# Reshaping a minibinder against a MarR family regulator

The surface covered by this binder was mostly helical: a nonpolar patch of proline, leucine and phenylalanine, bordered by charged side chains and two stretches of loop. It belongs to a MarR family transcriptional regulator from Eubacteriales.

Target sequence: MDERTVRIEENLRRVCYKIKKKGREILNDVDITPPQFEALQYLIYEQNLTIGELSSRMYLACSTVTDLLDRMERNELVKRVKDENDRRIVRIEVLQKGHDLLQSVMETRRKYVAEIMTELSEDTINGIDDSFRIFNEKVEL

The 63-residue minibinder met this surface with its first and third helices, the loop after helix 1 and its C-terminal tail.

Starting binder sequence: SELTEEEIKDIVGGAWVDLDNDVSDDTKLSLIKEKAKEKGVTNEEHIQYLLNLFKEKLDDAFR

Backbone model:
């Protein structure tokens, strides 16, 4: 195996781990827990999920998700709403506080990345930007 | 000797929703052991497997 390929693969894993860990540390500064943050991400990015759909995404029993949602509703992150066409269906709406908290975490993570780059030359920053863009294009899922 | 999917969901899921912002290794292990004991799961290989799944869940929760 080429040494450069080994270093690239290892550094990719290390960077992903470090950024994810920093993201978890950011949660200590906002009023949510890791399970609440996981739920919030699904609810914002996939929109209009039912309790059953959220349970499947999180790999949790429905009763466990109901307990989690009760906590999130008390924290004003979400509310339950009945489906417009079938009142037996309960969907979960993210409230403004929930949207603001997710955005705050993402903005804080971006500021952290910006701080890493403050000592780097413009050419180095452009090289990093190009390298990540190219690699992201080549990784097909 | 294998854990059922229901046991895994109940133990890892229960530990997950009880997790606060203290994400130390000791806290994760304590939550897993507590939930596993509630389900009658005491085998150390099963506890370690459940703990590994819990750690993966924490890693995957941040996107």
């Amino acid at each position: 195996m080429d040494e450069r390929t080994v270093r690239i693969e290892e550094n990719l894993r290390r960077v992903c781990y470090k950024i994810k860990k920093k993201g978890r540390e950011i949660l200590n500064d906002v009023d949510i827990t890791p399970p609440q943050f996981e739920a919030l991400q699904y609810l914002i990015y996939e929109q209009n999920l039912t309790i059953g759909e959220l349970s499947s995404r999180m790999y949790l029993a429905c009763s466990t998700v109901t307990d989690l949602l009760d906590r999130m509703e008390r924290n004003e992150l979400v509310k339950r709403v009945k489906d417009e066409n079938d009142r037996r269906i309960v969907r979960i709406e993210v409230l403004q506080k929930g949207h603001d908290l997710l955005q705050s975490v993402m903005e804080t993570r971006r500021k952290y990345v910006a701080e890493i780059m403050t000592e780097l030359s413009e050419d180095t920053i452009n090289g990093i930007d190009d390298s990540f863009r190219i690699f992201n294009e080549k990784v097909e899922l | 000797s294998e854990l059922t999917e229901e046991e895994i969901k109940d133990i890892v899921g229960g530990a997950w929703v009880d997790l606060d912002n203290d994400v130390s290794d000791d806290t994760k292990l304590s939550l897993i052991k507590e939930k596993a004991k509630e389900k009658g799961v005491t085998n150390e290989e099963h506890i370690q497997y459940l703990l590994n799944l819990f750690k993966e869940k924490l890693d995957d929760a941040f996107r």

Each candidate carried one or more swaps in the parent sequence, meaning the best binder design up to that point. No affinity was measured: the structures and binding outcomes are all predictions.

## 1. p.Leu19Trp/p.Phe62Tyr

Binder Leu19, in the loop after helix 1, rested on target Pro34, while Phe62 in the tail lay against target Gly23 and Phe37. With both enlarged, the modelled interface deteriorated sharply. The candidate could not be placed reliably on the target, and neither swap could be blamed individually.

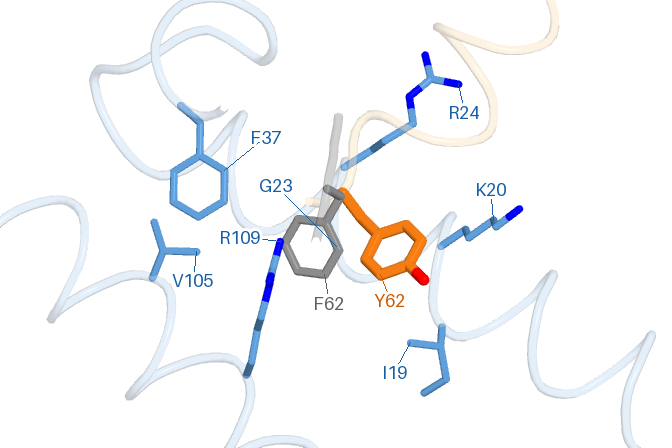
The p.Phe62Tyr swap, with the old side chain in gray, the new one in orange, and target residues including Gly23 and Phe37 in blue. In every panel, a dashed line is a polar contact in that particular model; a bond that most other predictions lack is treated as absent in the text.

## 2. p.Asp18Asn/p.Leu19Thr

Asp18, on binder helix 1, formed a salt bridge with target Arg71, and its neighbour Leu19 touched target Pro34. This candidate was expected to be a much weaker binder. No dependable pose emerged, although neutralizing the aspartate and shortening the leucine were both plausible costs.

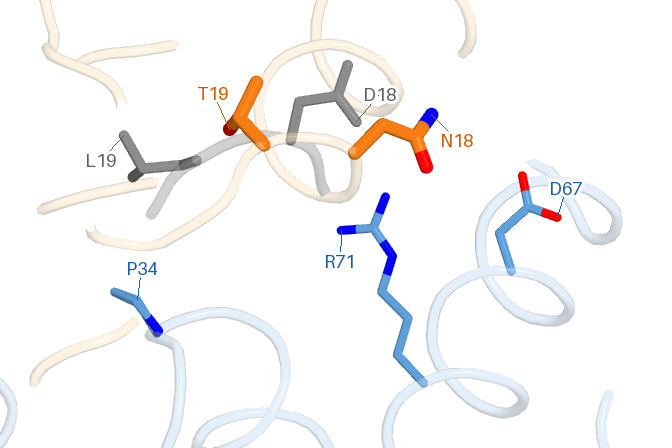
The p.Asp18Asn/p.Leu19Thr swaps with target Pro34, Asp67 and Arg71.

## 3. p.Asn21Tyr

In the binder's loop, Asn21 hydrogen-bonded to the backbone of target Ile32. This swap alone made the modelled interface deteriorate severely. The binder's position became uncertain, perhaps because a compact amide could approach the target backbone in a way that a bulky phenol could not.

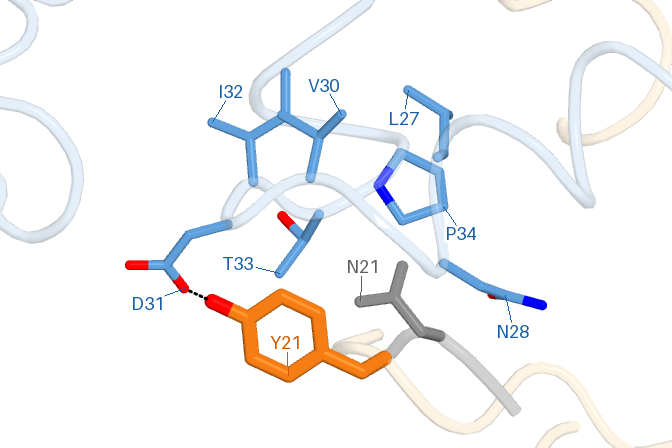
The p.Asn21Tyr swap beside target Asp31, Ile32 and Thr33.

## 4. p.Leu58Ile/p.Asp59Gly

Two residues of binder helix 3 shared target Arg24: Leu58 leaned on it and on target Pro34, and Asp59 paired with its charge. Replacing both gave what was expected to be a far weaker binder, with no trustworthy pose. Glycine cannot form a salt bridge and tends to loosen helices, but the differently branched isoleucine may also have fitted poorly.

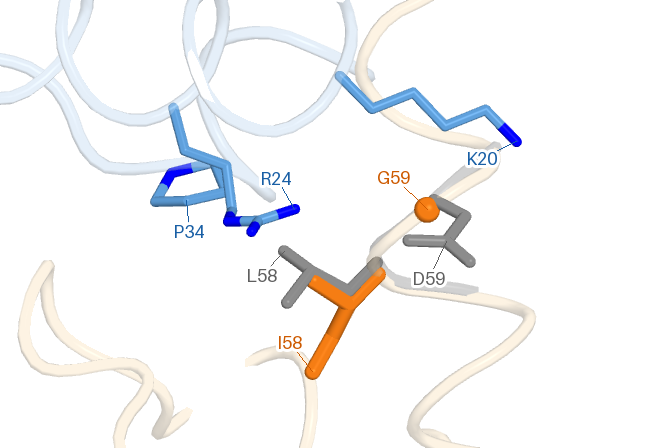
The p.Leu58Ile/p.Asp59Gly swaps with target Lys20, Arg24 and Pro34.

## 5. p.Glu5Leu/p.Phe62Tyr

Glu5, on binder helix 1, made a hydrogen bond to target Tyr59, and binder Phe62 covered target Gly23 and Phe37. The modelled interface deteriorated. A leucine side chain could not preserve that hydrogen bond, but the complex was too uncertain to show what either new residue did.

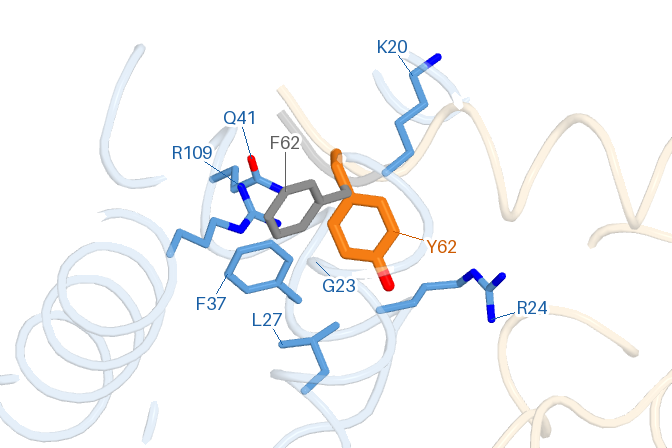
The p.Phe62Tyr swap near target Gly23, Phe37 and Gln41.

## 6. p.Glu2Pro/p.Lys28Met

Neither Glu2, near the binder's N terminus, nor Lys28, on its second helix, touched the target consistently. The modelled interface improved, and both swaps entered the parent sequence.

The new residues also lacked lasting target contacts. Elsewhere, binder Asp59 came against target Lys20, and binder Leu19 eased off target Pro34. These shifts did not clearly explain the gain, which may have arisen within the binder's own fold.

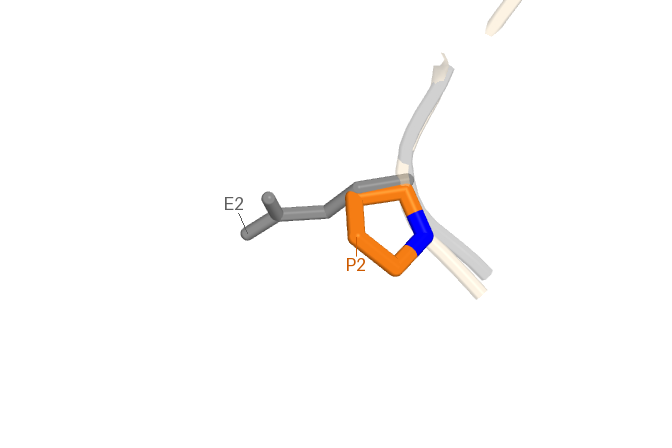
The p.Glu2Pro swap, with no target residue near enough to be drawn.

## 7. p.Lys9Ile

Lys9, on binder helix 1, lay across target Tyr59 and Leu60. The isoleucine candidate was expected to be a stronger binder and became the parent sequence. Ile9 packed against only Leu60 of that pair, so the likely benefit was chemical: a compact hydrocarbon suited this nonpolar spot better than a flexible, charged side chain.

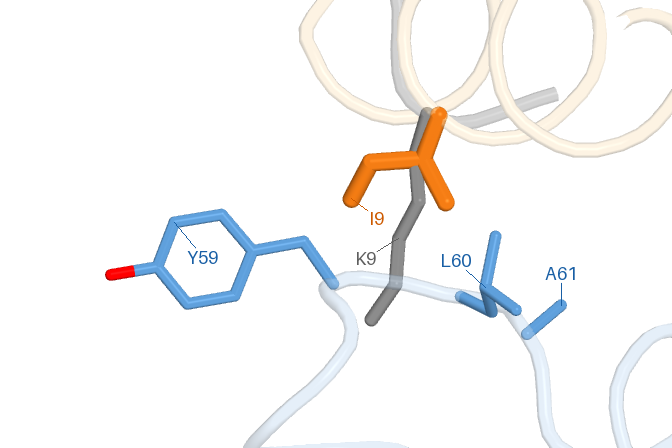
The p.Lys9Ile swap beside target Tyr59, Leu60 and Ala61.

## 8. p.Phe62Tyr

In the new parent sequence, Phe62 sat among target Gly23, Arg24, Leu27, Pro34 and Phe37. When its ring gained a hydroxyl, the modelled interface deteriorated. Tyr62 lost target Phe37 while keeping the other partners, which suggested that the polar group was awkward to accommodate in this largely nonpolar patch.

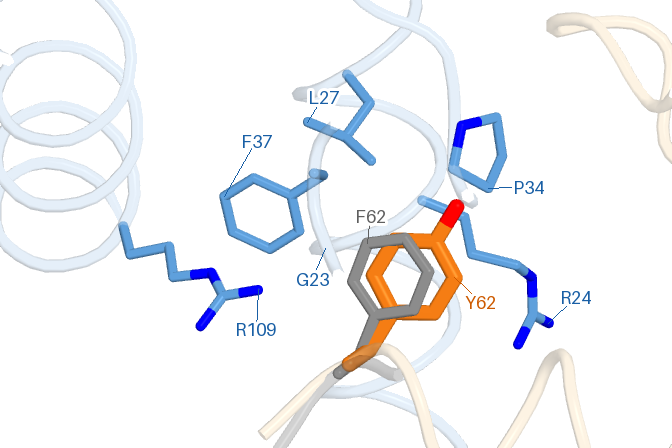
The p.Phe62Tyr swap among target Gly23, Arg24, Leu27, Pro34 and Phe37.

## 9. p.Gly14Tyr/p.Asn21Tyr/p.Val23Phe

Gly14 on binder helix 1 grazed target Thr64. In the following loop, Asn21 bonded to the backbone of target Ile32, and Val23 brushed target Arg24 and Pro34. With aromatic rings at all three positions, a much weaker binder was expected.

The rings did find partners: Tyr14 met target Thr64, Tyr21 hydrogen-bonded to target Asp31, and Phe23 spread over target Arg24, Leu27, Asn28 and Pro34. However, the backbone bond vanished, binder Ile9 and Trp16 left target Leu60, and binder Ala61 left target Glu38. The added bulk may have levered established contacts apart.

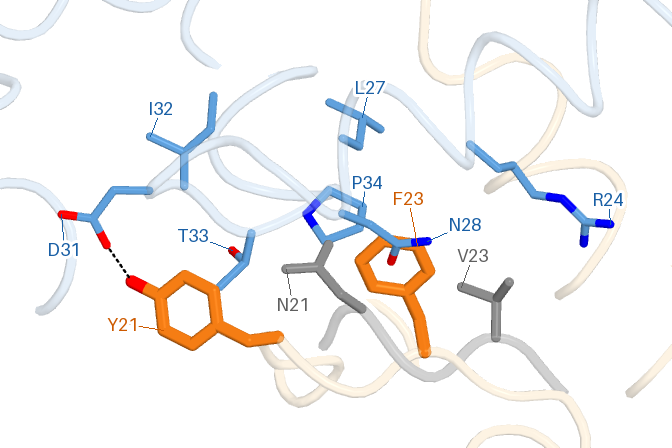
The p.Asn21Tyr/p.Val23Phe swaps with target Arg24, Asp31, Ile32 and Pro34.

## 10. p.Ile9Met/p.Gly13Met/p.Phe62Tyr

On binder helix 1, Ile9 rested against target Leu60 and Gly13 skimmed target Leu60 and Thr64, while the tail's Phe62 occupied the nonpolar patch. The modelled interface deteriorated greatly, leaving no credible pose. The tyrosine had already been unfavorable alone, and one or both methionines probably added to the damage.

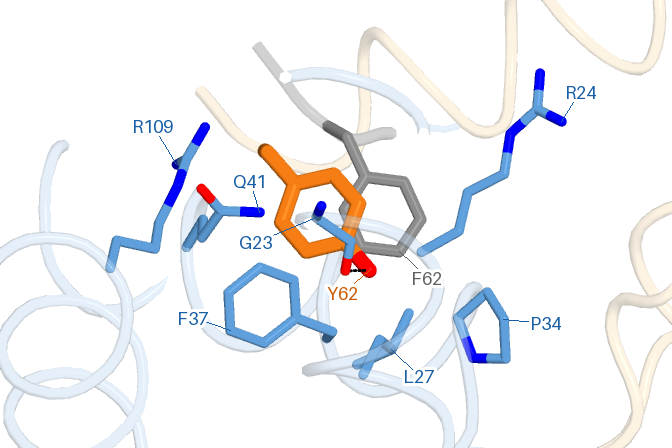
The p.Phe62Tyr swap with target Leu27, Pro34 and Phe37.

## 11. p.Phe54Leu/p.Ala61Phe/p.Phe62Met

Phe54 on binder helix 3 had no consistent target partner. Binder Ala61 touched target Glu38 and made a backbone hydrogen bond to target Gln41, while binder Phe62 filled the nonpolar patch. The modelled interface improved, and all three swaps passed into the parent sequence.

Phe61 kept the alanine's contacts and also reached target Arg24, Leu27, Pro34 and Phe37. Met62 settled on target Gly23 and Phe37, and Leu54 remained without a partner. Binder Asp60 gained a salt bridge to target Lys20 and binder Arg63 engaged target Gln41, although binder Trp16 lost target Leu60 and binder Lys57 lost its bridge to target Glu38. Moving the ring back one position, with a flexible methionine alongside, plausibly covered the patch better, but this candidate isolated no single swap.

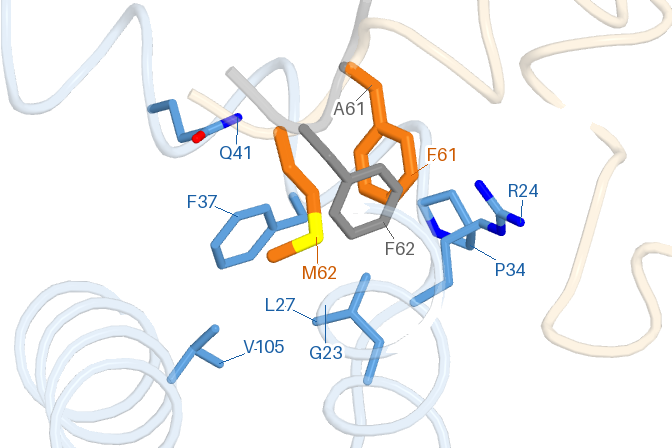
The p.Ala61Phe/p.Phe62Met swaps among target Gly23, Arg24, Leu27, Pro34 and Phe37.

## 12. p.Asp20Leu/p.Phe61Val

Asp20 in the binder's loop only brushed target Thr33 and Pro34, whereas binder Phe61 spanned the nonpolar patch. This candidate was expected to bind far more weakly. Leu20 stayed peripheral, Val61 lost target Arg24 and Phe37, and binder Arg63 lost a backbone hydrogen bond to target Arg109. Binder Met62 picked up target Leu27 and Val105, apparently without making up the difference.

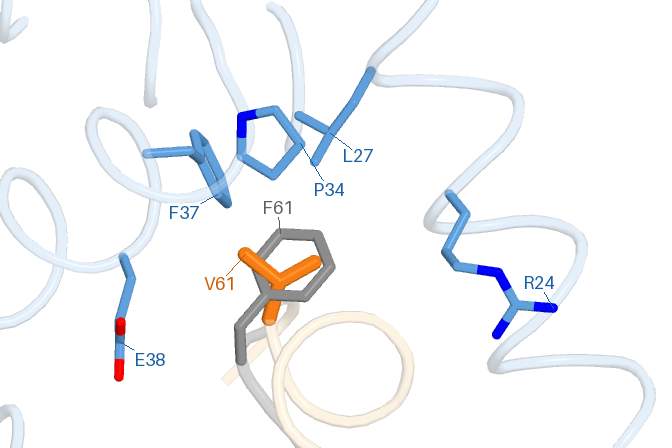
The p.Phe61Val swap with target Arg24, Leu27 and Phe37.

## 13. p.Leu19Ile/p.Asp20Tyr

Both binder loop residues made glancing contact with target Thr33 and Pro34, and Leu19 also skimmed target Pro35. The modelled interface was essentially unchanged in quality, so the parent sequence was retained. Ile19 packed against target Pro34 while Tyr20 remained marginal. Binder Asn21 and Asp22 gained hydrogen bonds to the target's Leu27 backbone and Asn28, respectively, with no evident net benefit.

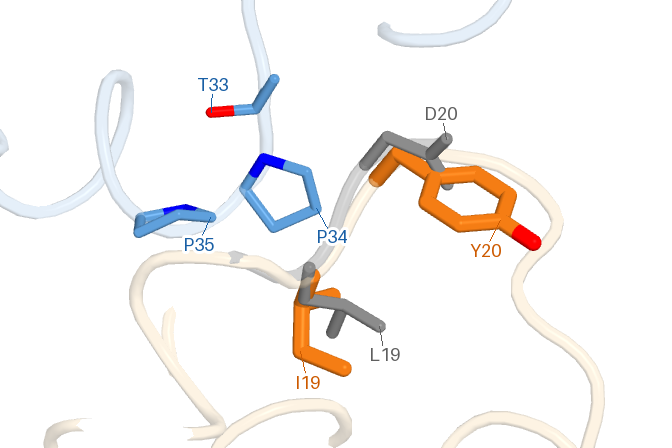
The p.Leu19Ile/p.Asp20Tyr swaps beside target Thr33, Pro34 and Pro35.

## 14. p.Phe61Val

The ring of binder Phe61 contacted target Arg24, Leu27, Pro34, Phe37 and Glu38. With valine as the only change, the modelled interface deteriorated. Val61 retained target Pro34, Glu38 and the backbone bond to Gln41, but seemed too short to reach the rest. The steeper decline in candidate 12 suggested that p.Asp20Leu had carried an additional cost there.

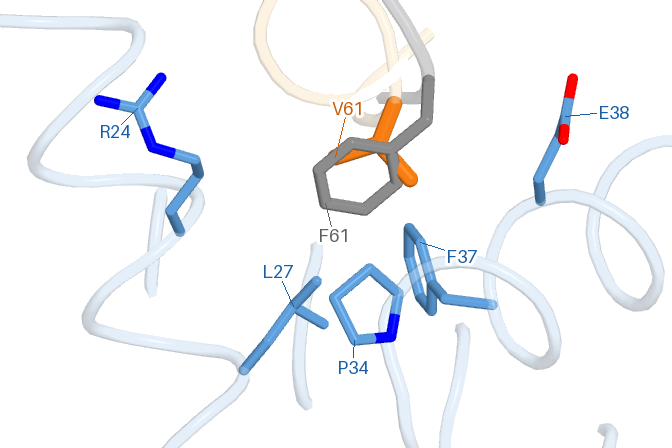
The p.Phe61Val swap among target Arg24, Leu27, Pro34, Phe37 and Glu38.

## 15. p.Ile9Arg/p.Val23Ile/p.Phe61Ala

Binder Ile9 now nestled against target Tyr59, Leu60 and Ala61, binder Val23 grazed target Pro34, and binder Phe61 covered the nonpolar patch. The expected result was a much weaker binder.

Arg9 kept only target Tyr59, Ile23 met target Arg24, and the restored alanine packed solely on target Glu38. The binder's Asp60 and Arg63 also let go of target Lys20 and Gln41, respectively. Returning a charge to position 9 and removing the ring probably both contributed.

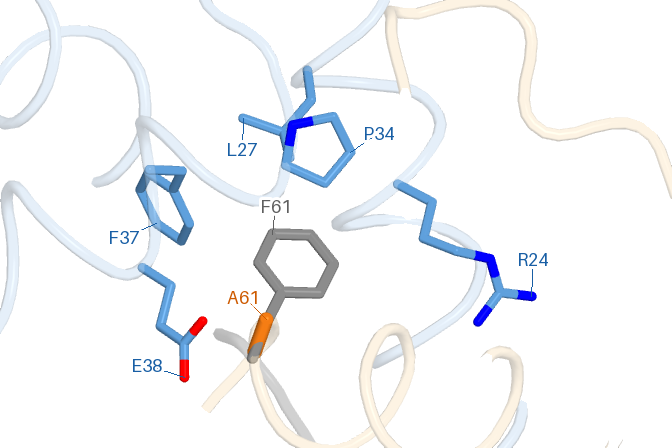
The p.Phe61Ala swap with target Pro34, Phe37 and Glu38.

## 16. p.Ile9Tyr/p.Leu19Gly

Binder Ile9 sat on the target loop around Leu60, while binder Leu19 lightly touched the target from Thr33 to Pro35. Swapping both made the modelled interface deteriorate badly, and no reliable arrangement remained. Crowding by tyrosine and a loop slackened by glycine were both possible causes.

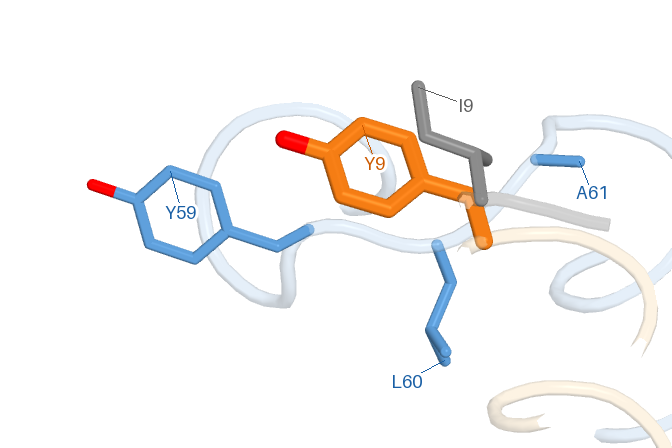
The p.Ile9Tyr swap beside target Tyr59, Leu60 and Ala61.

## 17. p.Arg63Asn

The binder's terminal Arg63 made backbone hydrogen bonds to target Gln41 and Arg109, lay against that glutamine, and hydrogen-bonded to target Tyr42. The asparagine candidate was expected to be a far weaker binder.

Asn63 held no lasting contact. Despite a few gains elsewhere, binder Trp16, Asp60 and Phe61 lost interactions with target Glu38, Lys20 and Arg24, respectively. The long arginine side chain probably positioned the tail so that its backbone could bond too.

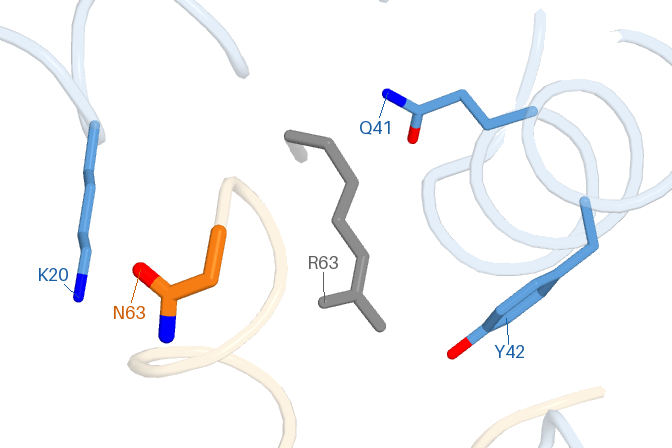
The p.Arg63Asn swap with target Lys20, Gln41 and Tyr42.

## 18. p.Val17Tyr

Val17, on binder helix 1, fitted against target Thr64 and Leu68 and made a backbone hydrogen bond to target Arg71. Tyrosine made the modelled interface deteriorate. It added packing on target Asp67 and Arg71 and hydrogen-bonded to the latter, but binder Asp18 lost its salt bridge to that arginine, and binder Leu58 left target Pro34. The larger ring may have disturbed more valuable interactions than it created.

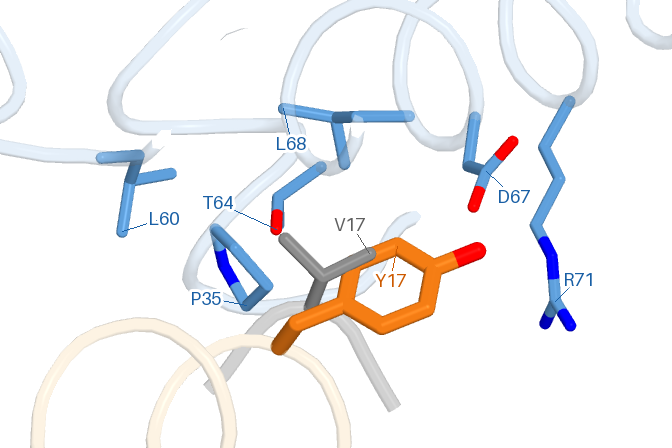
The p.Val17Tyr swap among target Thr64, Asp67, Leu68 and Arg71.

## 19. p.Trp16Met/p.Leu19Asn/p.Arg63Asn

Trp16, on binder helix 1, lay over target Pro34 and Pro35 and hydrogen-bonded to target Glu38. Binder Leu19 brushed the same prolines, and binder Arg63 tied the tail to target Gln41, Tyr42 and Arg109. A much weaker binder was expected, and its placement was unresolved. Because p.Arg63Asn had been very damaging alone, the cost of the other swaps remained unclear.

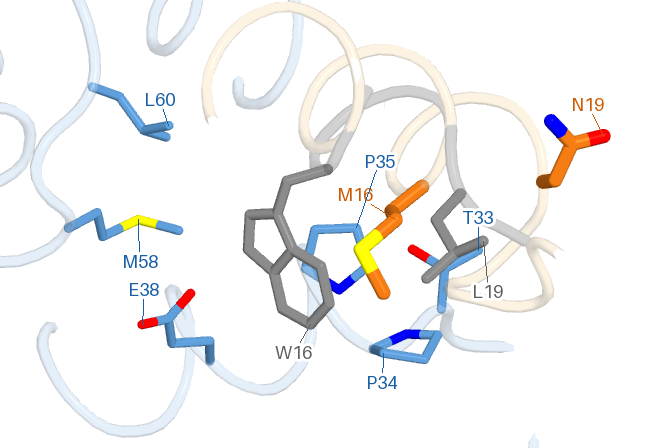
The p.Trp16Met/p.Leu19Asn swaps, laid onto the parent sequence's pose, with target Pro34, Pro35 and Glu38.

## The resulting design and what the target favored

Candidate 11 was the best overall, carrying p.Glu2Pro/p.Lys9Ile/p.Lys28Met/p.Phe54Leu/p.Ala61Phe/p.Phe62Met. Its interface was confidently modelled, and it was expected to be a much stronger binder than the starting design.

Final binder sequence: SPLTEEEIIDIVGGAWVDLDNDVSDDTMLSLIKEKAKEKGVTNEEHIQYLLNLLKEKLDDFMR

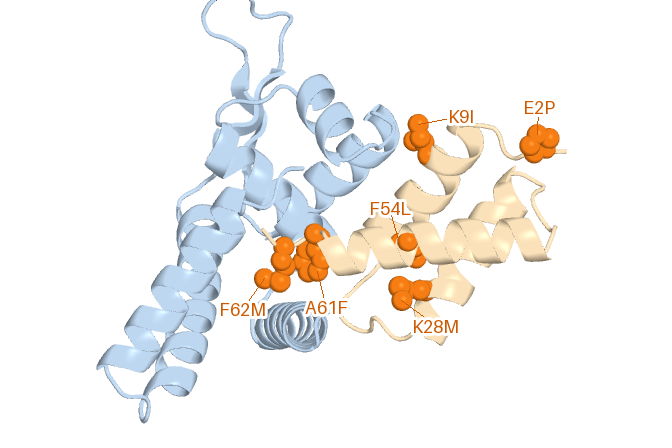
The whole final complex, with the target in pale blue, the binder in pale orange, and side chains that differ from the start as orange spheres.

The predictions favored hydrophobic side chains at two sites: binder Phe61, with Met62 alongside, over the patch around target Leu27, Pro34 and Phe37, and a compact Ile9 against target Leu60. Around these, they preferred binder Val17 against target Thr64 and Leu68, the small amide of binder Asn21 at the target backbone, and the long Arg63 anchoring the tail.

The best design also retained binder Trp16 on the target's prolines, binder Leu58 beside the nonpolar patch, and binder Glu5 bonded to target Tyr59. Binder Asp18, Asp59 and Asp60 paired with target Arg71, Arg24 and Lys20, respectively. None of these positions was swapped alone, so their individual worth was inferred.

The predictions argued against tyrosine at binder positions 17, 21 and 62, a smaller residue at 61, and asparagine at 63. Extra contacts were not enough in themselves: the favored designs matched side-chain size and polarity to the surface while preserving most of the surrounding hydrogen bonds and salt bridges.